# Nanobody Mutations Against a Bacterial HD Domain-Containing Protein

The target is an HD domain-containing protein from bacteria.

Target sequence: MNRKQAYELLIKYLYNKNLLKHSLAAEASMKTIYKHLHGEDLNEIEQEKWGIAGLLHDIDYQLAQETNQLDKHGLLIFEKEPGVIPEDIAHAIRTHNFENTKETPVTDIAWAIACADQLTGFIVAAALVHPDKKLEPLTSEFIKNRMKEKSFAKGANRESILLCEEKLGIPLNTFIELILSSMKSISNQLEL

Starting nanobody, numbered sequentially along the chain: QVQLVESGGGLVQPGGSLRLSCAASGFTFSSYYMSWVRQAPGEGFEWVSSIDTDGDTDDGDSAKGRFTTSRDDAKNTLYLQMSNLQPEDTGVYYCATINDDGGWSFYASWGQGTQVTVSS

Structure prediction before any mutation:
Amino acid sequence: MNRKQAYELLIKYLYNKNLLKHSLAAEASMKTIYKHLHGEDLNEIEQEKWGIAGLLHDIDYQLAQETNQLDKHGLLIFEKEPGVIPEDIAHAIRTHNFENTKETPVTDIAWAIACADQLTGFIVAAALVHPDKKLEPLTSEFIKNRMKEKSFAKGANRESILLCEEKLGIPLNTFIELILSSMKSISNQLEL
Amino acid sequence: QVQLVESGGGLVQPGGSLRLSCAASGFTFSSYYMSWVRQAPGEGFEWVSSIDTDGDTDDGDSAKGRFTTSRDDAKNTLYLQMSNLQPEDTGVYYCATINDDGGWSFYASWGQGTQVTVSS
Repeated sequence: MNRKQAYELLIKYLYNKNLLKHSLAAEASMKTIYKHLHGEDLNEIEQEKWGIAGLLHDIDYQLAQETNQLDKHGLLIFEKEPGVIPEDIAHAIRTHNFENTKETPVTDIAWAIACADQLTGFIVAAALVHPDKKLEPLTSEFIKNRMKEKSFAKGANRESILLCEEKLGIPLNTFIELILSSMKSISNQLEL
Repeated sequence: QVQLVESGGGLVQPGGSLRLSCAASGFTFSSYYMSWVRQAPGEGFEWVSSIDTDGDTDDGDSAKGRFTTSRDDAKNTLYLQMSNLQPEDTGVYYCATINDDGGWSFYASWGQGTQVTVSS
């Protein structure tokens, strides 16, 4: 599956503008995480696969919500499109919502999306404290300080974000910098 | 619907003090993070401070040592006590909060702002 095929599949199921932006943020973030973990051993085909995992991770969220099947989020796409998504990406999709799907991540790609998914949402909430809704003024220090505030962006799971240290070997401050910089790099597409 | 109404702004001499208030309605104020943001003339927005539900505060660089943020959950009111005001503190001051509807759909609610002018 190449990026063009993945995007065509995404927009078949996901047409809410904010969910599409979230998918783009996750794609950019996953490619940046891959580059960080592999440095000079960068494989462009593998990096694209990490991006596709981010792009598709929420593909069935809108369908699950509209059909009152949120308990199947991360599984429902495989009922609708059997055999279309390669297994390593499919595992990452199933396990990004592992509290519902009961399947634990067993790969770096799956752990990366499980951590990054929550932080991308958190960073959007941080940007919204400015009336012009911009990413540019945000720093990793500002994001880290907001993570200490229990009532700030309650829907973003801090515990999942913090697993970046144990599961990916990436210190939290570095992880915030990676995700924030990747989102800034596509700020026009995010309208942030 | 969420409503935030700032008050207490005005004209003050350098070195003076003001207390801003933000009256909140349409949500359970005691359950929400609150913040103060300002915009100086011809400039972007600057985050001033925030306060969590337990009263713990975080201050931006411009506020440290001069401004105190507090909340009165019984009155649904956020406060900003400003002291030793200087001309560079001139601007419109807004209170804000962040809400979500479960998942990626965060949204901010803002007041209309109150003008603070520091001039001799």

Structures and outcomes alike are computed: whether a mutation helps or hurts binding is a prediction here, and no measurement has confirmed it.

## S31G + Y33N + F106R

This variant changes two CDR1 residues and one in CDR3, and predicted binding is strongly reduced. The starting design remains the current lead.

In that design, the binder's Ser31 makes a backbone hydrogen bond to the target's Lys154. Tyr33 packs against the target's Arg146, Glu149, Ser151 and Phe152, and its backbone bonds to Ser151. Phe106 rests on the target's Gly121, Ala125 and Ala153. The variant has no reliable modelled placement, so its new contacts cannot be read. One likely factor is F106R, which puts a long, charged side chain where a nonpolar ring met small, mostly nonpolar residues. The three mutations were not separated.

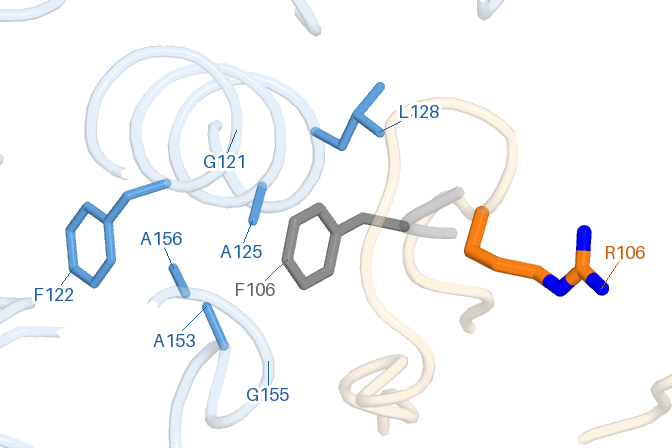
Close-up of F106R, with the old side chain in gray, the new one in orange and target residues, including Gly121, Ala125 and Ala153, in blue. Each close-up shows one of several predicted models, with close polar atoms joined by dashes; the text counts only contacts that most of the models share.

## D58T + F106M

Here one mutation falls in CDR2 and the other in CDR3. Predicted binding is reduced, so the current lead stays.

Asp58 of the binder forms a salt bridge with the target's Arg146, although it also sits close to Glu149, which carries the same charge. Thr58 loses the salt bridge and hydrogen-bonds to Glu149 instead. Met106 keeps Ala125 and picks up Leu128, but gives up Gly121 and Ala153. Nearby, the binder's Tyr33 trades its backbone bond to Ser151, and its packing there and on Arg146, for hydrogen bonds to Arg146 and Glu149. Losing the opposite-charge pair probably contributes, though F106M may matter as much.

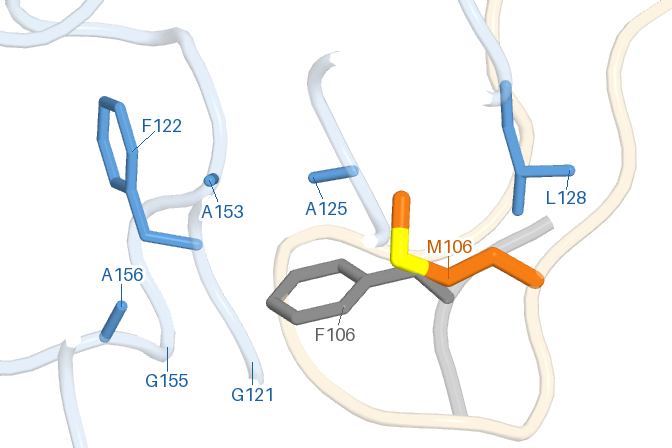
Close-up of F106M beside the target's Gly121, Ala125, Leu128 and Ala153.

## S31D + T53D

Both mutations introduce aspartate, one in CDR1 and one in CDR2. Predicted binding is improved, and this variant becomes the current lead.

Asp31 keeps the backbone hydrogen bond to the target's Lys154 that Ser31 made. Thr53 was only loosely near the target's Ser151, whereas Asp53 packs against it and adds a backbone hydrogen bond. Elsewhere, the binder's Ile98 loses its packing on Val129. A plausible reason for the gain is charge: this target loop carries Lys150 and Lys154, and two more negative side chains should suit it. The pair was tested together, so neither mutation can claim the result.

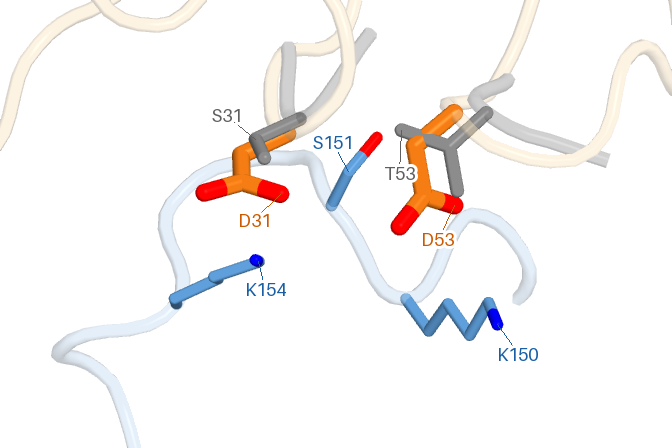
Close-up of S31D and T53D with the target's Lys150, Ser151 and Lys154.

## D54N + F106Y

This variant pairs a CDR2 mutation with one in CDR3. Predicted binding is essentially unchanged, and the current lead is kept.

Asp54 lies at the edge of the interface, only just within reach of the target's Lys150, and Asn54 has no steady contact at all. Tyr106 retains the packing of Phe106 on Gly121, Ala125 and Ala153, loses Gly155, and gains a side-chain hydrogen bond to the backbone of Ala156. Tyrosine keeps the aromatic ring while adding a polar group, which may be why this position tolerates it. Whether a small gain at one site hides a small loss at the other is unknown.

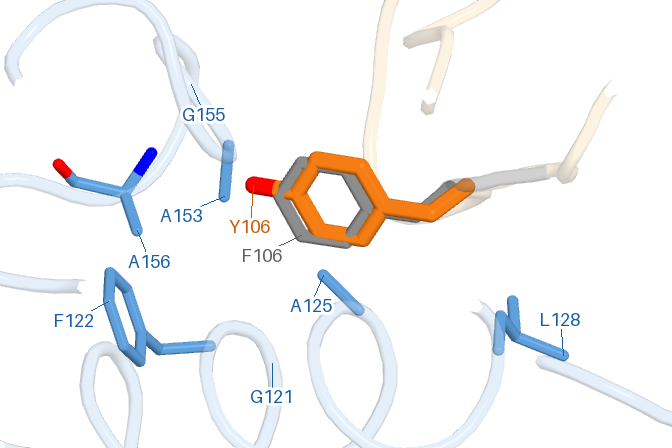
Close-up of F106Y beside the target's Gly121, Ala125, Ala153 and Ala156.

## D52Y + I98Q + D100E

One CDR2 and two CDR3 residues change, and predicted binding is strongly reduced. The current lead stands.

The binder's Asp52 is a busy residue: it packs on the target's Glu149 and hydrogen-bonds to the backbone of Lys150 and Ser151, and to Ser151's side chain. Ile98 packs on Ala125, Leu128 and Phe152, while Asp100 bonds to the backbone of Gly155. No trustworthy arrangement emerges for the variant, so what replaces these contacts is unclear. Tyrosine lacks aspartate's charge and is far larger, so D52Y probably disturbs that bonding network, but the other mutations could share the blame.

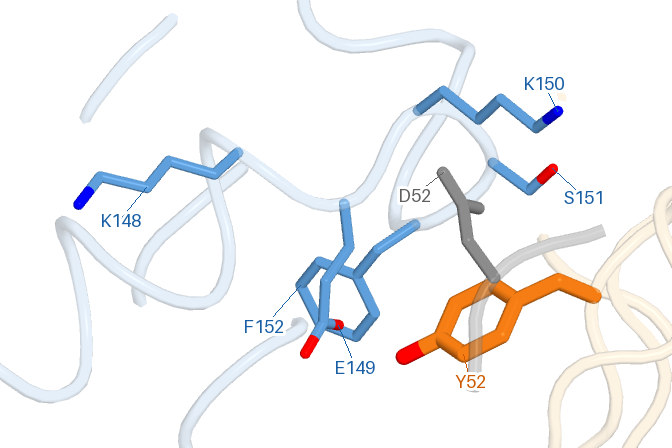
Close-up of D52Y with the target's Glu149, Lys150 and Ser151.

## S50I + I98T + F106H

The mutations cover one CDR2 position and two in CDR3. Predicted binding is strongly reduced, leaving the current lead in place.

Ser50 hydrogen-bonds to the target's Glu149, which an isoleucine side chain cannot do. That is the clearest chemical loss. Ile98 and Phe106 both sit on nonpolar target surface, around Ala125, Leu128 and Phe152 for the former and Ala125 and Ala153 for the latter, and both become more polar. The variant's own pose is too uncertain to show which change matters most.

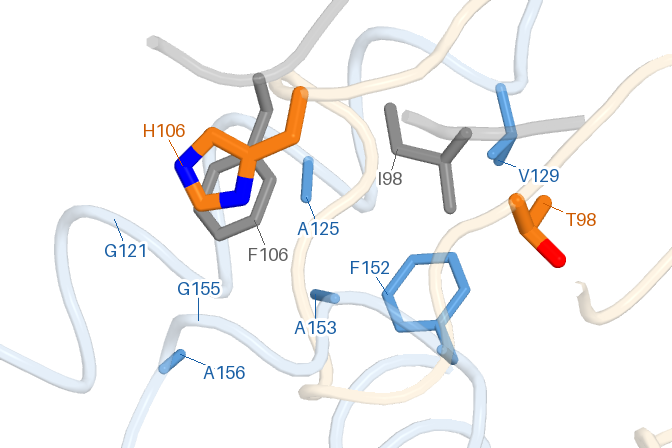
Close-up of I98T and F106H, the variant laid onto the earlier design's pose, near the target's Ala125, Phe152 and Ala153.

## D31Q + F106Q

Glutamine enters CDR1 and CDR3 together. Predicted binding is reduced, and the current lead does not change.

Gln31 preserves the backbone hydrogen bond to the target's Lys154 but removes a negative charge. Gln106 hydrogen-bonds to the backbone of Gly121 and packs on Val124, Ala125 and Leu128, having lost Ala153 and Gly155. The binder's Trp104 also shifts, gaining a hydrogen bond to His22 and losing its packing on Asn18. The new bonds evidently do not compensate in the prediction, perhaps because a polar, non-aromatic side chain suits the mostly nonpolar surface under position 106 less well.

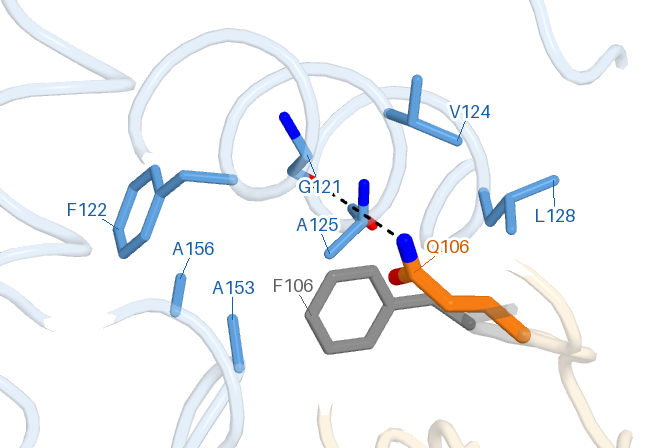
Close-up of F106Q with the target's Gly121, Val124, Ala125 and Leu128.

## D53G + D100I

This variant replaces an aspartate in CDR2 and another in CDR3. Predicted binding is reduced, so the current lead carries on.

Gly53 still makes the backbone hydrogen bond to the target's Ser151 but no longer packs there. Ile100 packs on Gly155, whereas Asp100 had hydrogen-bonded to that residue's backbone. The neighboring Asp52 of the binder also loses its bonds to Ser151, and Trp104 loses Asn18. Swapping a polar side chain for one that cannot hydrogen-bond is a likely cost at position 100, but D53G cannot be excluded as the main cause.

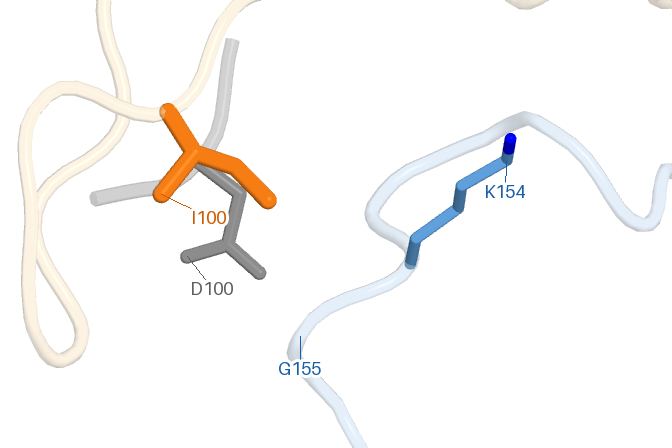
Close-up of D100I with the target's Lys154 and Gly155.

## Y33D + I98M + G102Y

One CDR1 and two CDR3 residues are altered. Predicted binding is strongly reduced, and the current lead is retained.

Tyr33 lies over the target's Arg146, Glu149, Ser151 and Phe152. Aspartate has no ring to cover them and brings a negative charge towards Glu149, a probable source of repulsion. Ile98 to methionine is milder, since both are nonpolar. Gly102 is only marginally near the target's Tyr61, and a tyrosine there adds considerable bulk. With no dependable pose for the variant, the contributions stay entangled.

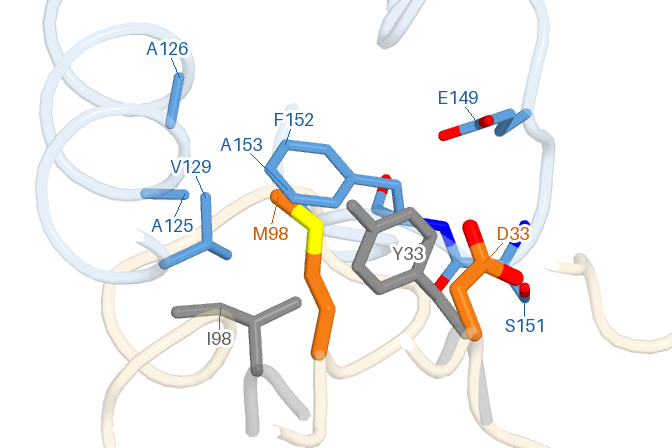
Close-up of Y33D and I98M, the variant laid onto the earlier design's pose, near the target's Val129, Glu149 and Phe152.

## Y33F + D54E + I98Y

The mutations fall in CDR1, CDR2 and CDR3, one in each. Predicted binding is strongly reduced. The current lead persists.

Y33F keeps the ring and removes only the hydroxyl, and D54E keeps the charge at a position with little target contact. Neither obviously accounts for so large a drop. I98Y is the bigger change: a bulky, partly polar ring replaces a compact nonpolar side chain against the target's Ala125, Leu128 and Phe152, and may fit poorly. The modelled variant is too uncertain to confirm this.

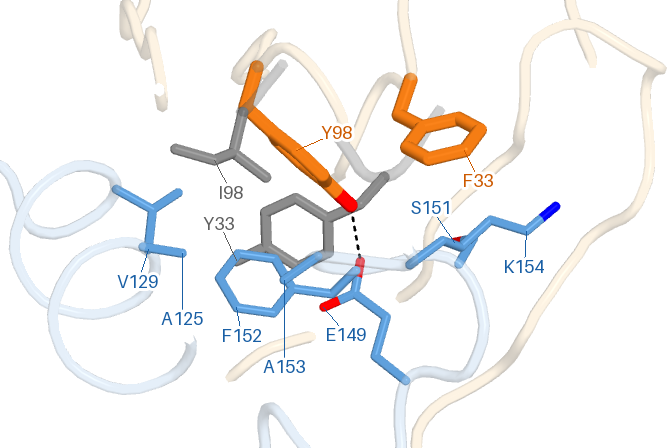
Close-up of Y33F and I98Y with the target's Ala125, Glu149, Ser151 and Phe152.

## D31Y + S50Y + D52H

All three mutations lie in CDR1 and CDR2, and predicted binding is strongly reduced. The current lead is unaltered.

The lead's Asp31 bonds through its backbone to the target's Lys154, Ser50 bonds to Glu149, and Asp52 holds Lys150 and Ser151 by hydrogen bonds. The variant offers no clear view of what becomes of them. Two aspartates vanish opposite a lysine-bearing loop, and that loss of negative charge may explain part of the drop. The added bulk of S50Y is another candidate.

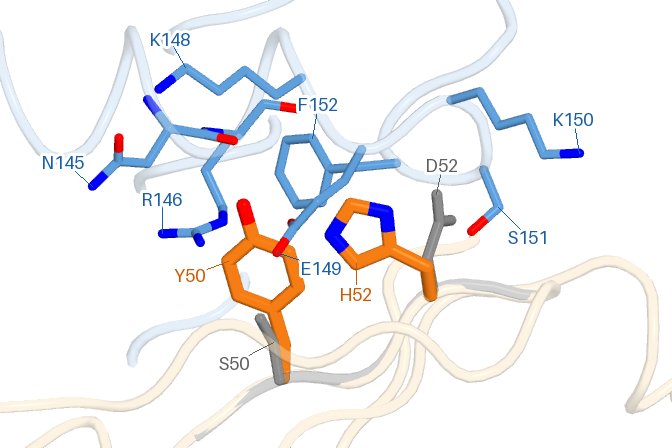
Close-up of S50Y and D52H, the variant laid onto the earlier design's pose, near the target's Glu149, Lys150 and Ser151.

## Y33W + I98L + W104H

This variant changes one CDR1 residue and two in CDR3. Predicted binding is improved, and it becomes the current lead.

Trp33 keeps all of Tyr33's contacts, including the backbone bond to the target's Ser151, and adds packing on Val129 and a hydrogen bond to Glu149. Leu98 holds Ala125 and Phe152, exchanging Leu128 for Val129 and Ala153. His104 moves away from Trp104's partners, among them Asn18, His22 and Gly121, to pack on Leu19 and Tyr61 and hydrogen-bond to Asp58. The larger aromatic surface of Trp33 is a reasonable explanation, but the three mutations arrived together.

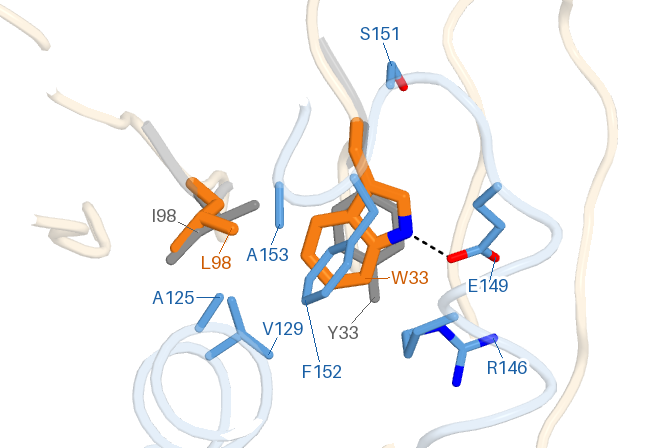
Close-up of Y33W and I98L with the target's Val129, Glu149, Phe152 and Ala153.

## L98W + F106V

Two nonpolar CDR3 residues are exchanged for other nonpolar ones. Predicted binding is strongly reduced, and the current lead holds.

Leu98 packs on the target's Ala125, Val129, Phe152 and Ala153, and Phe106 on Gly121, Ala125 and Ala153. The two sites therefore share part of the same surface. L98W adds bulk and F106V removes it, so size, more than polarity, is the likely problem. The variant lacks a credible pose, and which mutation does the harm is open.

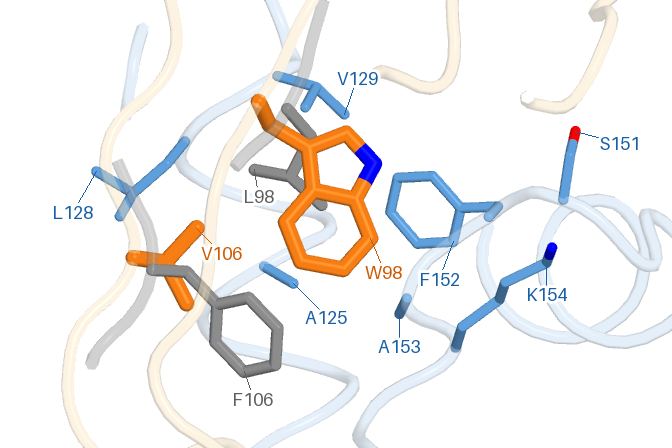
Close-up of L98W and F106V with the target's Ala125, Val129, Phe152 and Ala153.

## L98Q + G103R

Both mutations sit in CDR3. Predicted binding is strongly reduced, so the current lead remains.

Gln98 places a polar side chain where leucine met the target's Ala125, Val129, Phe152 and Ala153, probably a poor match for that nonpolar patch. Gly103 has only slight contact with the target's Gly155 and Ala156, and arginine brings both length and charge there. Since the new interface cannot be modelled with confidence, neither mutation can be singled out.

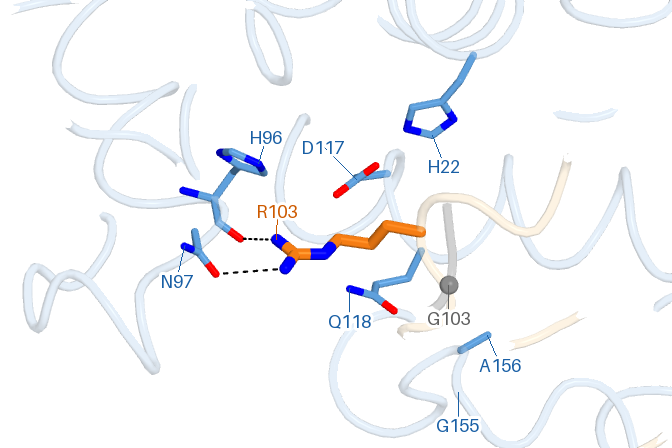
Close-up of G103R with the target's Asp117, Gln118, Gly155 and Ala156.

## N99L + H104N + Y107R

Three CDR3 residues change, and predicted binding is essentially unchanged. The current lead is not replaced.

Position 99 has no steady target contact before or after, and position 107 stays at the fringe near the target's Leu128. Asn104 gives up His104's packing on Leu19 and Tyr61 and its hydrogen bond to Asp58, keeping only loose contacts. Other changes may offset this: the binder's Asp54 forms a salt bridge with Lys150, and Gly103 makes a backbone hydrogen bond to Tyr61, though Asp31 loses its backbone bond to Lys154.

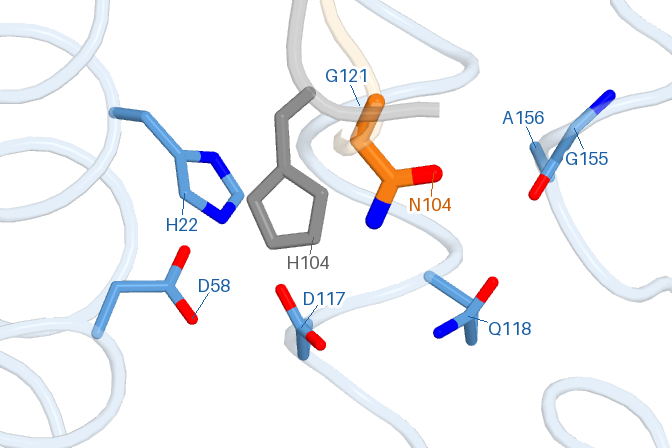
Close-up of H104N with the target's Asp58, Asp117, Gln118 and Gly121.

## D52G + D100L + F106R

One CDR2 and two CDR3 residues are replaced. Predicted binding is strongly reduced, and the current lead survives.

Glycine has no side chain with which to repeat Asp52's hydrogen bonds to the target's Lys150 and Ser151, and leucine cannot repeat Asp100's bond to the backbone of Gly155. Arg106 again sets a charge against Gly121, Ala125 and Ala153. The loss of side-chain hydrogen bonding is a sufficient suspect, but the variant's pose is unresolved and the shares are unknown.

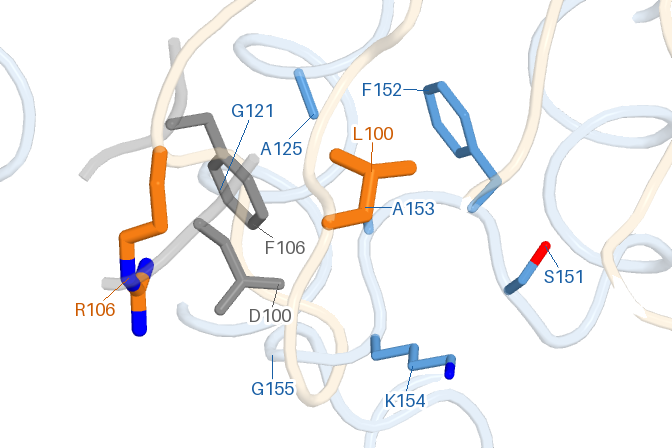
Close-up of D100L and F106R, the variant laid onto the earlier design's pose, near the target's Ala125, Ala153 and Gly155.

## Y32S + S105N + F106Y

The mutations are one in CDR1 and two adjacent ones in CDR3. Predicted binding is improved, and this variant becomes the current lead.

Ser32, like Tyr32, only grazes the target's Ser151, and Asn105 comes just within range of Asn18. The clearer change is at position 106: Tyr106 keeps Ala125 and Ala153, loses Gly121, and gains a side-chain hydrogen bond to the backbone of Ala156. That added bond is a plausible source of the gain. Even so, F106Y alongside D54N left an earlier lead unchanged, so the credit remains shared.

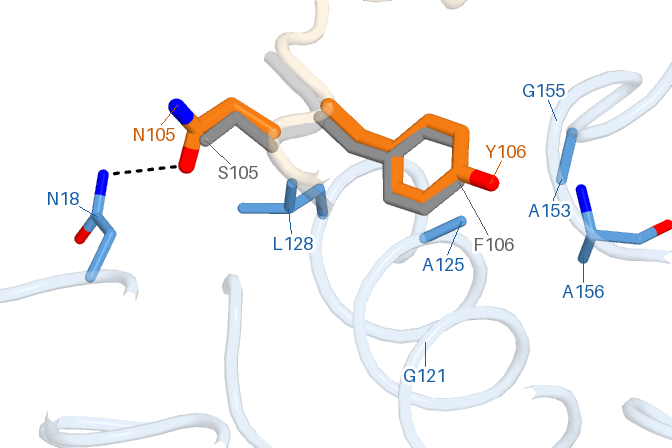
Close-up of S105N and F106Y with the target's Asn18, Ala125, Ala153 and Ala156.

## The final design

The last variant is the best overall. It carries S31D, T53D, Y33W, I98L, W104H, Y32S, S105N and F106Y, and its predicted binding is strongly improved over the starting design. Its modelled interface deserves only moderate confidence.

Final nanobody sequence: QVQLVESGGGLVQPGGSLRLSCAASGFTFSDSWMSWVRQAPGEGFEWVSSIDDDGDTDDGDSAKGRFTTSRDDAKNTLYLQMSNLQPEDTGVYYCATLNDDGGHNYYASWGQGTQVTVSS

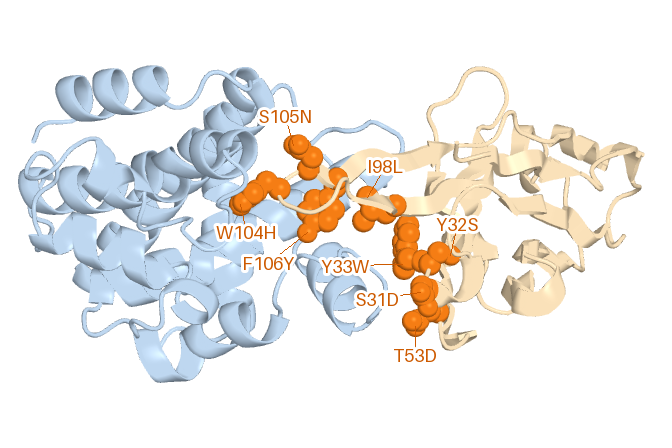
The whole final complex, with the target in pale blue, the binder in pale orange and the side chains that differ from the start as orange spheres.

## What this target wants from a binder

The predictions favor a binder that meets two kinds of surface at once. Against the polar loop around the target's Glu149, Lys150, Ser151 and Lys154, they favor small polar or acidic side chains: serine at 50 and aspartate at 31, 52 and 53. Every variant that replaced one of these aspartates lost predicted binding, though always with another mutation present. Asp58, paired with Arg146, also looks worth keeping, as does Asp100, which reaches the backbone of Gly155.

Against the nonpolar patch formed by Ala125, Val129, Phe152 and Ala153, the predictions favor a large aromatic residue at 33, with tryptophan in the final design, and a compact nonpolar one at 98, either isoleucine or leucine. Position 106 calls for a phenylalanine-sized ring. Tyrosine is accepted there and may help, while arginine, histidine, glutamine, methionine and valine all appeared in variants with reduced predicted binding.

Position 104 is more forgiving: tryptophan, histidine and asparagine all occur in workable predictions. Things to avoid are charge or excess bulk on the nonpolar patch, loss of the acidic side chains facing the lysine-bearing loop, and, more tentatively, large residues at glycines 102 and 103. Because mutations were always tested in groups, these remain preferences to test one at a time.